Interviewer: The starting design is a nanobody modelled against a YugN-like family protein from Bacillales.

The target's sequence is: MKFENTGIEGKTVQFSVLEHIAGSVGLFRDGHWDYERATYDYKFENMVTGDVFYLRVPSVAIEGVVEDSAAIMKLGVPYIGKHYYPHGVEYEDEEFPEEIIKASNDILKQFEELLEKAVV

The nanobody's is: EVQLVESGGGLVQPGRSLTLSCAASGFIFFVFRMGWYRQAPGKQRELVAAIGALGTDYADSVKGRFTISRDNAKNSIYLQMNSLRPEDTALYYCARINTASRNNAPDYWGQGTQVTVSS

Co-folded model of the target and the binder:
């Protein structure tokens, strides 16, 4: 499921600033990066069913490389997917719990507001 | 600075109740999954209860007796502990749980509040 019209897609931000802002809303790239791309993840886990969902915010380095504090990152379209072993997250017509959709929108709204304050 | 400050611990008799509180500051509270952990003498720290967007989780040993709750307006979580037993004696910690971790490891801890259940 994609979250369009959040005001996030296409925004540019310095890598060090992105790391700080994303982390403040629970979005972490951990190992989901290479020198060109970094995806920031928020994990939803249902301990009763064992279901795992990820809110993901993709980004690409448009100046410099990932891990360079001065690199400029461009944000993509946020999305959620259900995690399936071993093949990963799906974007398709899968239905998501309403509480996950709501929490994702709340997180993304807070993230967008912080990004706007970081714009020079 | 992330700060987690526990309170409400004490000495109680078996079968009694106690409410723990944790006040959080220095981060956007509603975003993060929160938990109560405990460590008895000579044992490893263990999850007691957690609360997040998908609801609550409990250790098997406390199900039906303990209830975690959350008040986002007060940046606080609570642990209602009913029917307390001597084996519930431990140092109880408030924790913020990492949201992108491949495990459910906390990234911040409080200092702990002591609960002692004794005759």
């Amino acid at each position: 499921m994609k979250f369009e019209n959040t005001g996030i897609e296409g925004k540019t931000v310095q890598f060090s600033v992105l790391e700080h802002i994303a982390g403040s809303v629970g979005l972490f790239r951990d190992g989901h990066w290479d020198y060109e791309r970094a995806t920031y993840d928020y994990k939803f886990e249902n301990m009763v069913t064992g279901d795992v969902f990820y809110l993901r915010v993709p980004s690409v380095a448009i100046e410099g490389v990932v891990e360079d504090s001065a690199a400029i990152m461009k944000l993509g379209v946020p999305y959620i997917g259900k995690h399936y072993y071993p093949h990963g997250v799906e974007y398709e017509d899968e239905e998501f719990p309403e509480e996950i959709i709501k929490a994702s929108n709340d997180i993304l709204k807070q993230f967008e507001e912080l990004l706007e304050k970081a714009v020079v | 600075e992330v700060q987690l400050v526990e309170s409400g611990g004490g000495l109680v008799q078996p079968g009694r109740s106690l409410t723990l509180s944790c006040a959080a500051s220095g981060f956007i509270f509603f975003v993060f999954r929160m938990g109560w952990y405990r460590q008895a003498p000579g044992k490893q720290r263990e999850l007691v209860a957690a609360i997040g967007a998908l609801g609550t989780d409990y250790a098997d040993s406390v199900k039906g007796r303990f209830t975690i709750s959350r008040d986002n307006a007060k940046n606080s979580i609570y642990l209602q502990m009913n029917s307390l037993r001597p084996e519930d004696t431990a140092l109880y910690y408030c924790a913020r749980i990492n949201t992108a971790s491949r495990n459910n490891a906390p990234d911040y801890w409080g200092q702990g509040t002591q609960v002692t259940v004794s005759s």

How does it sit?

Designer: Numbering each chain sequentially, CDR1 lays Phe30 on target Asp106, Val31 on target Val25 and Phe32 around target Gly26. In CDR2, Leu54 rests on the target's Phe44 strand, while CDR3 supplies hydrogen bonds. All structures and binding outcomes here are predictions, with no measurements behind them.

Interviewer: Does p.Thr99Tyr in the binder weaken the interaction?

Designer: Yes, it is predicted to weaken it greatly. Thr99 in CDR3 hydrogen-bonds to the target's backbone at Gly26 and Lys43. Tyrosine may be too bulky there, but this variant has no reliable placement to inspect.

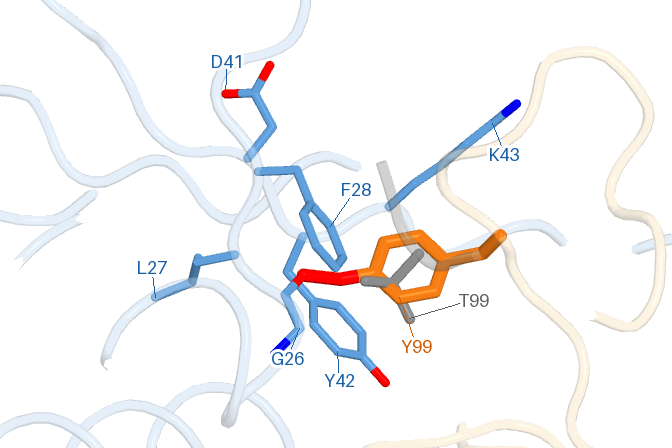
Replacement p.Thr99Tyr, old side chain gray and new orange, with target Gly26, Tyr42 and Lys43 in blue. Only one of the repeated predictions is pictured each time, with dashes for its possible hydrogen bonds; the text follows the consensus of the predictions, so the two can differ.

Interviewer: Would you expect p.Leu54Trp to loosen the hold?

Designer: No, the predicted hold is about unchanged, so leucine stays. Tryptophan keeps leucine's contacts with target Phe44, Glu45, Asn46 and Ile100, adding Phe53 and Glu99. Losses may offset that: binder Ala53 leaves target Phe44, and Thr99 loses its bond to target Lys43.

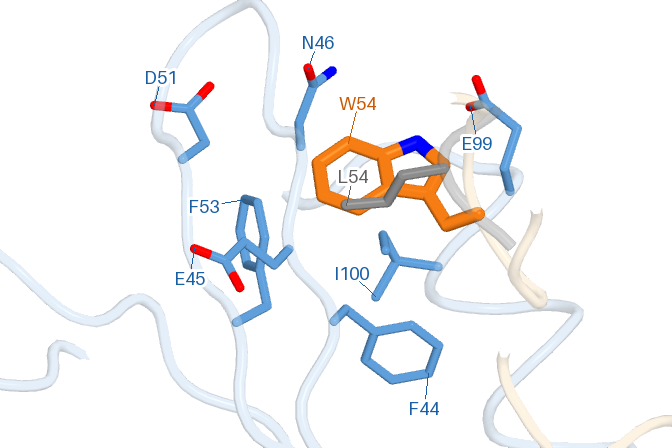
Replacement p.Leu54Trp beside target Phe44, Phe53 and Ile100.

Interviewer: Evaluate p.Leu54Asn with p.Arg102Gln: better, worse or equivalent?

Designer: A far worse binder in prediction, with no dependable pose. Arg102 in CDR3 only grazes the target, so I suspect the loss of leucine's nonpolar packing, though the pair cannot be separated.

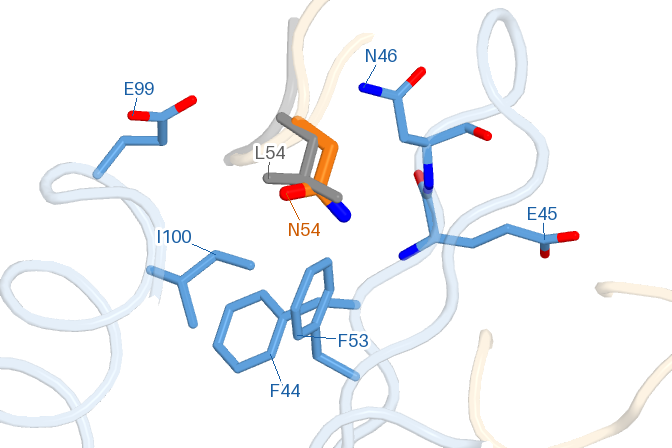
Replacement p.Leu54Asn, overlaid on the earlier design's pose, near target Phe44 and Ile100.

Interviewer: Can you tell me if p.Asn104Val makes a weaker binder?

Designer: Not weaker, just equivalent in prediction, and it is not kept. Asn104 in CDR3 hydrogen-bonds to target Glu45, whereas valine merely brushes target Lys43. A new bond from binder Ser101 to target Asp30 may compensate.

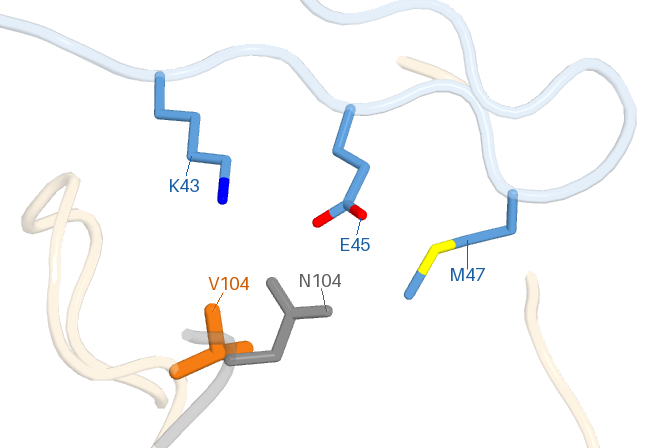
Replacement p.Asn104Val beside target Lys43 and Glu45.

Interviewer: If the running best acquires p.Leu54Lys and p.Ala100Ile, which way does binding move?

Designer: Sharply downward, the prediction says, and the pose becomes uncertain. Lysine would bring charge to a largely nonpolar patch, and isoleucine might crowd target Phe28, where Ala100 rests. Either could be responsible.

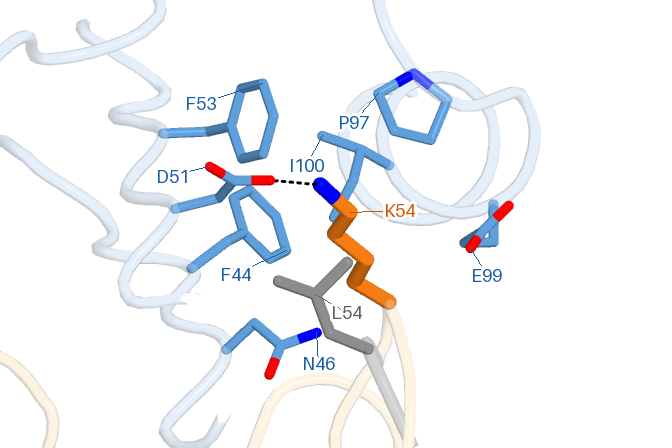
Replacement p.Leu54Lys near target Phe44, Phe53 and Ile100.

Interviewer: Does p.Val31Pro strengthen or weaken the complex?

Designer: It strengthens the modelled complex and becomes the running best. Proline keeps valine's packing on target Val25 and its backbone bond to target Tyr42. Its neighbors gain: Phe30 reaches target Ile107 and Gln110, and Phe32 reaches target Val25. Proline's restricted backbone plausibly holds CDR1 in a shape that seats both rings.

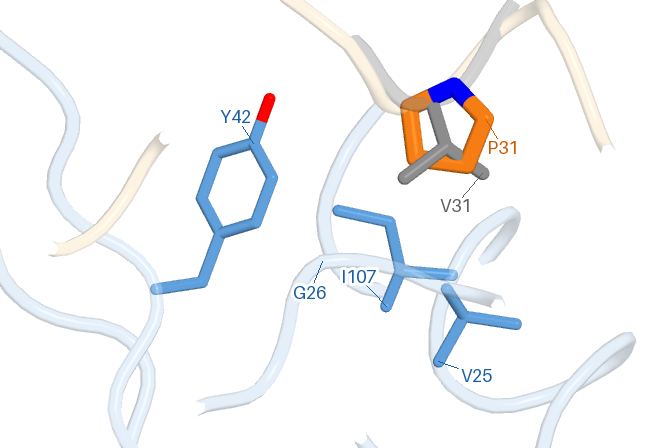
Replacement p.Val31Pro beside target Val25 and Tyr42.

Interviewer: Does p.Phe32Asn weaken the interaction?

Designer: Yes, severely in prediction, leaving no trustworthy pose. Phe32 spreads across target Ser24, Val25, Gly26 and Phe28, a surface that a small polar amide probably cannot cover.

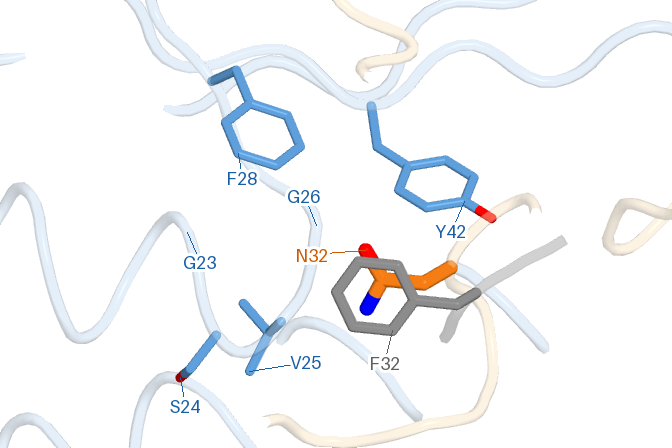
Replacement p.Phe32Asn near target Ser24, Val25 and Phe28.

Interviewer: Would p.Pro31Ala with p.Phe32Leu loosen the hold?

Designer: Yes, the computed hold loosens greatly, and the binder cannot be placed reliably. Both new side chains are nonpolar, so greasiness alone seems insufficient around target Val25. The missing ingredient could be proline's rigidity, the aromatic ring or both.

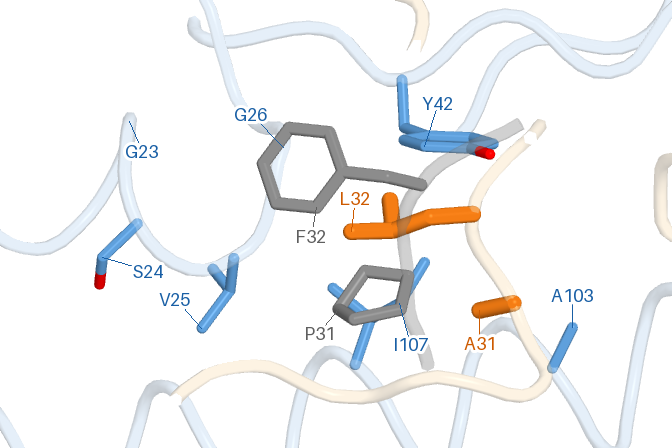
Replacements p.Pro31Ala and p.Phe32Leu near target Val25, Gly26 and Tyr42.

Interviewer: How do you rate p.Asp57Tyr with p.Thr99Pro?

Designer: A better predicted binder, and both join the running best. In CDR2, Tyr57 meets target Met47 as aspartate does, but an aromatic ring should suit methionine better than a charge. Pro99 trades threonine's hydrogen bonds for packing against target Phe28. Neither earns the credit alone.

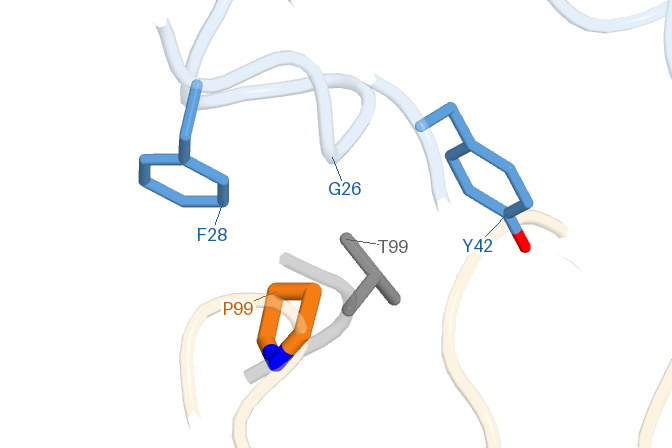
Replacement p.Thr99Pro beside target Gly26, Phe28 and Tyr42.

Interviewer: I wonder whether p.Ala53Tyr makes a weaker binder.

Designer: Just an equivalent one, as modelled, so alanine stays. Ala53 in CDR2 touches target Phe44, and tyrosine adds target Tyr42 and Ala103. There seems to be room for a ring, but no reward.

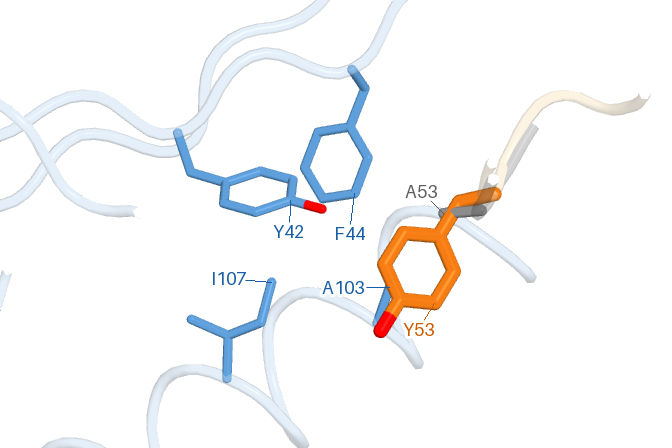
Replacement p.Ala53Tyr beside target Tyr42, Phe44 and Ala103.

Interviewer: Suppose the running best acquires p.Asn104Gln. Where does binding go?

Designer: Downward, by prediction. The longer amide loses the hydrogen bond to target Glu45 and only skims that residue and Lys43. Added packing elsewhere, on target Phe28 and Gly26, apparently fails to compensate.

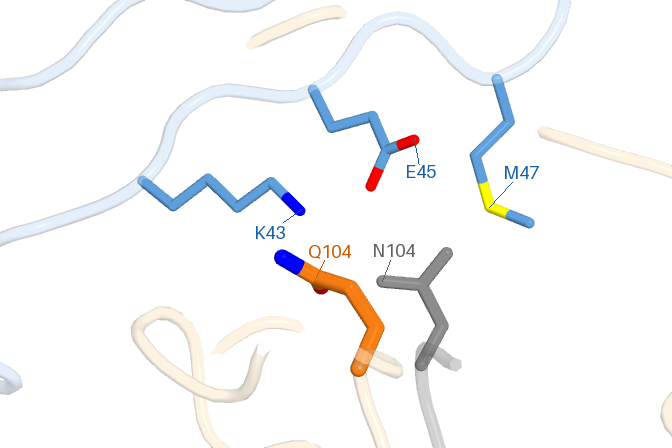
Replacement p.Asn104Gln near target Lys43 and Glu45.

Interviewer: Does going back with p.Pro31Val strengthen or weaken the complex?

Designer: It weakens the predicted complex. Valine retains target Val25 and Tyr42, but binder Ile28 and Phe32 leave target Ser24, and Phe30 leaves target Gln110. Again, proline appears to work through its neighbors.

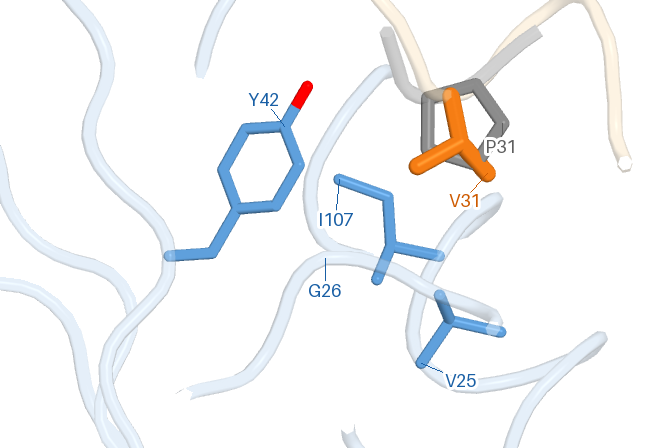
Replacement p.Pro31Val beside target Val25 and Tyr42.

Interviewer: Do p.Pro99Thr and p.Asn104Gly weaken the interaction?

Designer: Yes, they are expected to weaken it. Threonine regains its bonds to target Gly26 and Lys43 but gives up Phe28, while glycine loses target Glu45. Either loss could matter, despite new contact between binder Ser101 and target Tyr54.

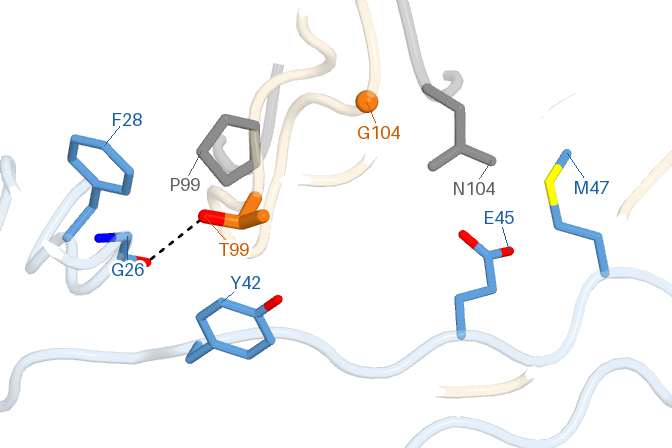
Replacements p.Pro99Thr and p.Asn104Gly near target Gly26, Phe28 and Glu45.

Interviewer: Would you expect p.Pro31Val with p.Asn104Gly to loosen the hold?

Designer: Yes, I expect it to loosen greatly. Binder Phe30 loses target Gln110, and the bond to target Glu45 disappears, although CDR3 gains other contacts. The drop exceeds that for valine alone, suggesting glycine has its own cost, perhaps through added flexibility.

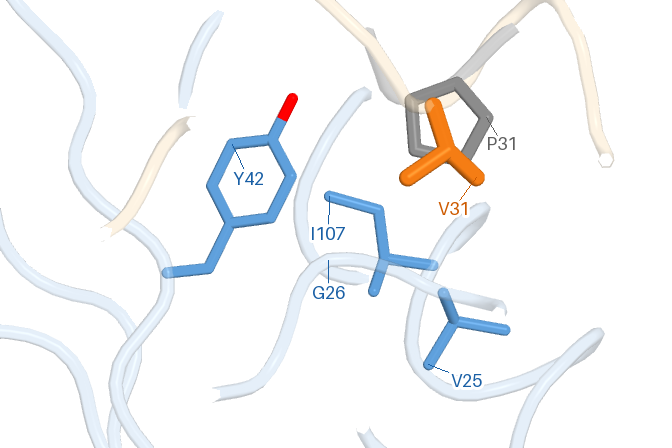
Replacement p.Pro31Val near target Val25, Tyr42 and Ile107.

Interviewer: Evaluate p.Pro31Gly with p.Arg102His: better, worse or equivalent?

Designer: Far worse in prediction, without a credible pose. Arg102 only brushes target Lys43, so a slackened CDR1 at target Val25 is my likelier explanation, though histidine may contribute.

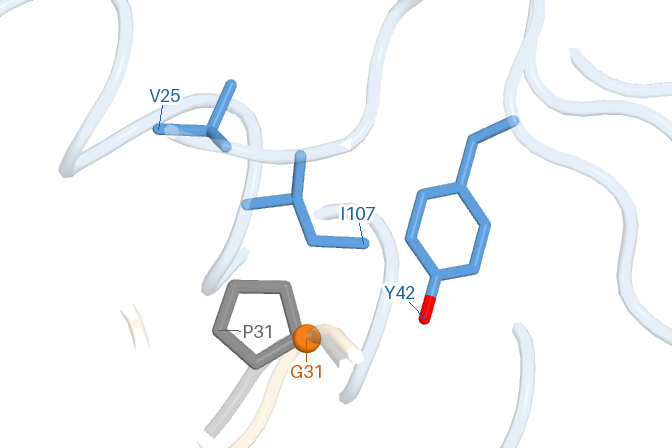
Replacement p.Pro31Gly near target Val25 and Tyr42.

Interviewer: Can you tell me if p.Arg33Met with p.Thr56Pro makes a weaker binder?

Designer: Stronger, in fact, as computed, and both enter the running best. Arg33 in CDR1 hardly reaches target Glu45 and Met47, whereas nonpolar methionine settles against Met47. Pro56, like threonine, only grazes target Val48 but might stiffen CDR2. Binder Ser101 also gains a backbone bond to target Lys43. Each replacement's share is unknown.

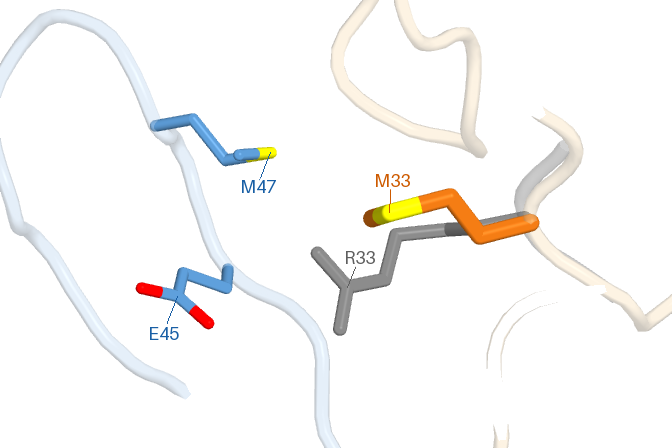
Replacement p.Arg33Met beside target Glu45 and Met47.

Interviewer: If that design acquires p.Pro31Thr and p.Pro99Thr, which way does binding move?

Designer: Steeply downward, in prediction. Thr31 keeps proline's contacts and touches target Ile107, which binder Phe30 loses. Thr99 exchanges target Phe28 for a bond to the backbone of target Lys43. Removing both prolines may relax both loops.

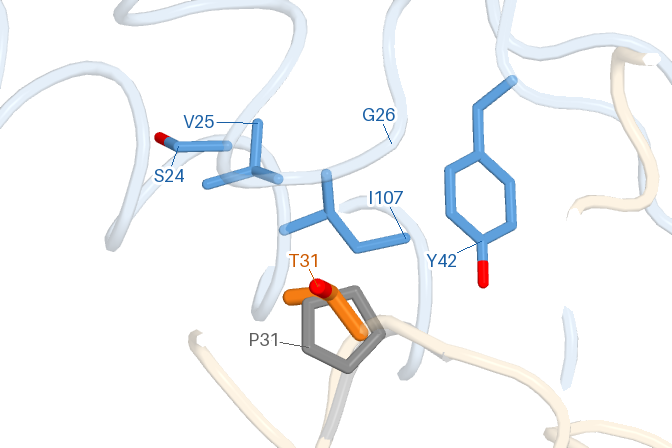
Replacement p.Pro31Thr beside target Val25, Tyr42 and Ile107.

Interviewer: Does p.Phe30His strengthen or weaken the complex?

Designer: It greatly weakens the modelled complex. Phe30 lies along a target helix at Asp106, Ile107 and Gln110, and histidine retains only Asp106. Its smaller, more polar ring probably suits Ile107 poorly. Contacts elsewhere with target Ser24 and Glu99 also go.

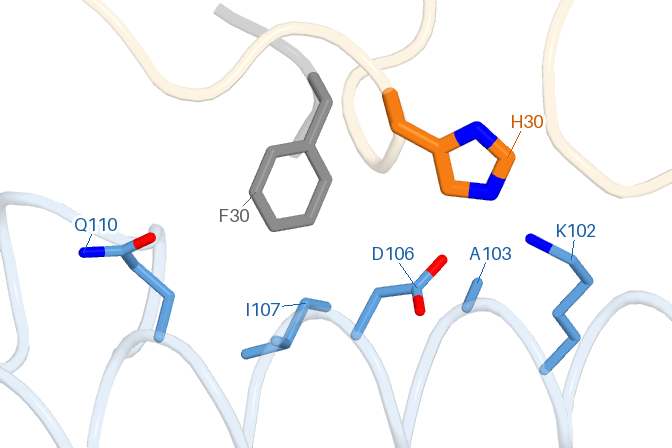
Replacement p.Phe30His beside target Asp106, Ile107 and Gln110.

Interviewer: Does p.Leu54His weaken the interaction?

Designer: Yes, the predicted loss is large. Histidine keeps target Glu45, Asn46 and Ile100 but loses Phe44 and Glu99. Since the larger tryptophan is tolerated, polarity looks a likelier problem than size.

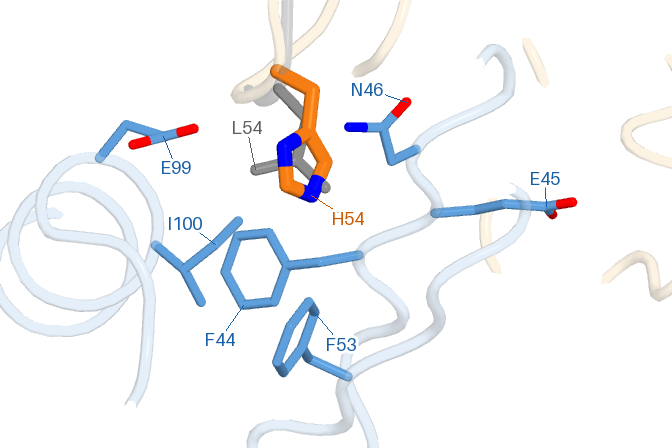
Replacement p.Leu54His near target Phe44, Glu99 and Ile100.

Interviewer: Which design is best overall?

Designer: The one carrying p.Val31Pro, p.Arg33Met, p.Thr56Pro, p.Asp57Tyr and p.Thr99Pro. It is predicted to bind far better than the start, with a confidently modelled interface.

Its sequence is: EVQLVESGGGLVQPGRSLTLSCAASGFIFFPFMMGWYRQAPGKQRELVAAIGALGPYYADSVKGRFTISRDNAKNSIYLQMNSLRPEDTALYYCARINPASRNNAPDYWGQGTQVTVSS

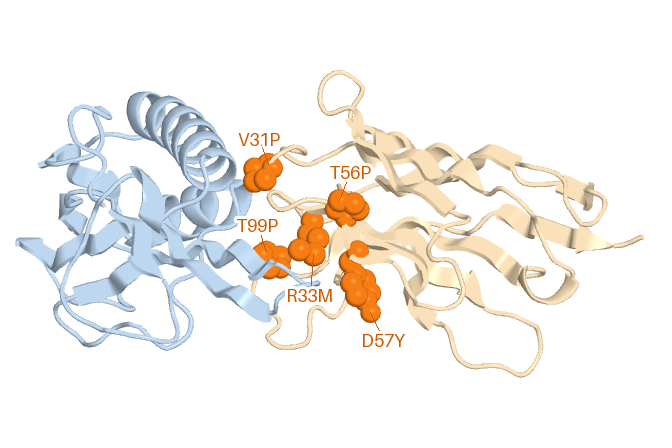
The whole final complex, target pale blue and binder pale orange, with side chains that differ from the start as orange spheres.

Interviewer: What does this target want from a binder?

Designer: The predictions favor nonpolar packing from well-braced loops. In CDR1, that means Phe30 against the target's Ile107 helix, Phe32 over target Ser24 to Gly26, and Pro31 between them, the only gain shown by a replacement on its own. Binder position 54 wants a sizeable hydrophobic side chain against target Phe44 and Ile100, and leucine is enough.

They also favor Met33 and Tyr57 around target Met47, Pro99 on target Phe28, and Pro56, although that evidence comes from pairs. Asn104 suits target Glu45, with valine tolerated in the starting design.

They disfavor polar side chains at binder positions 30, 32 and 54, giving up Pro31, tyrosine at 99, and glutamine or probably glycine at 104. Extra bulk at 53 or 54 adds contacts without improving predicted binding.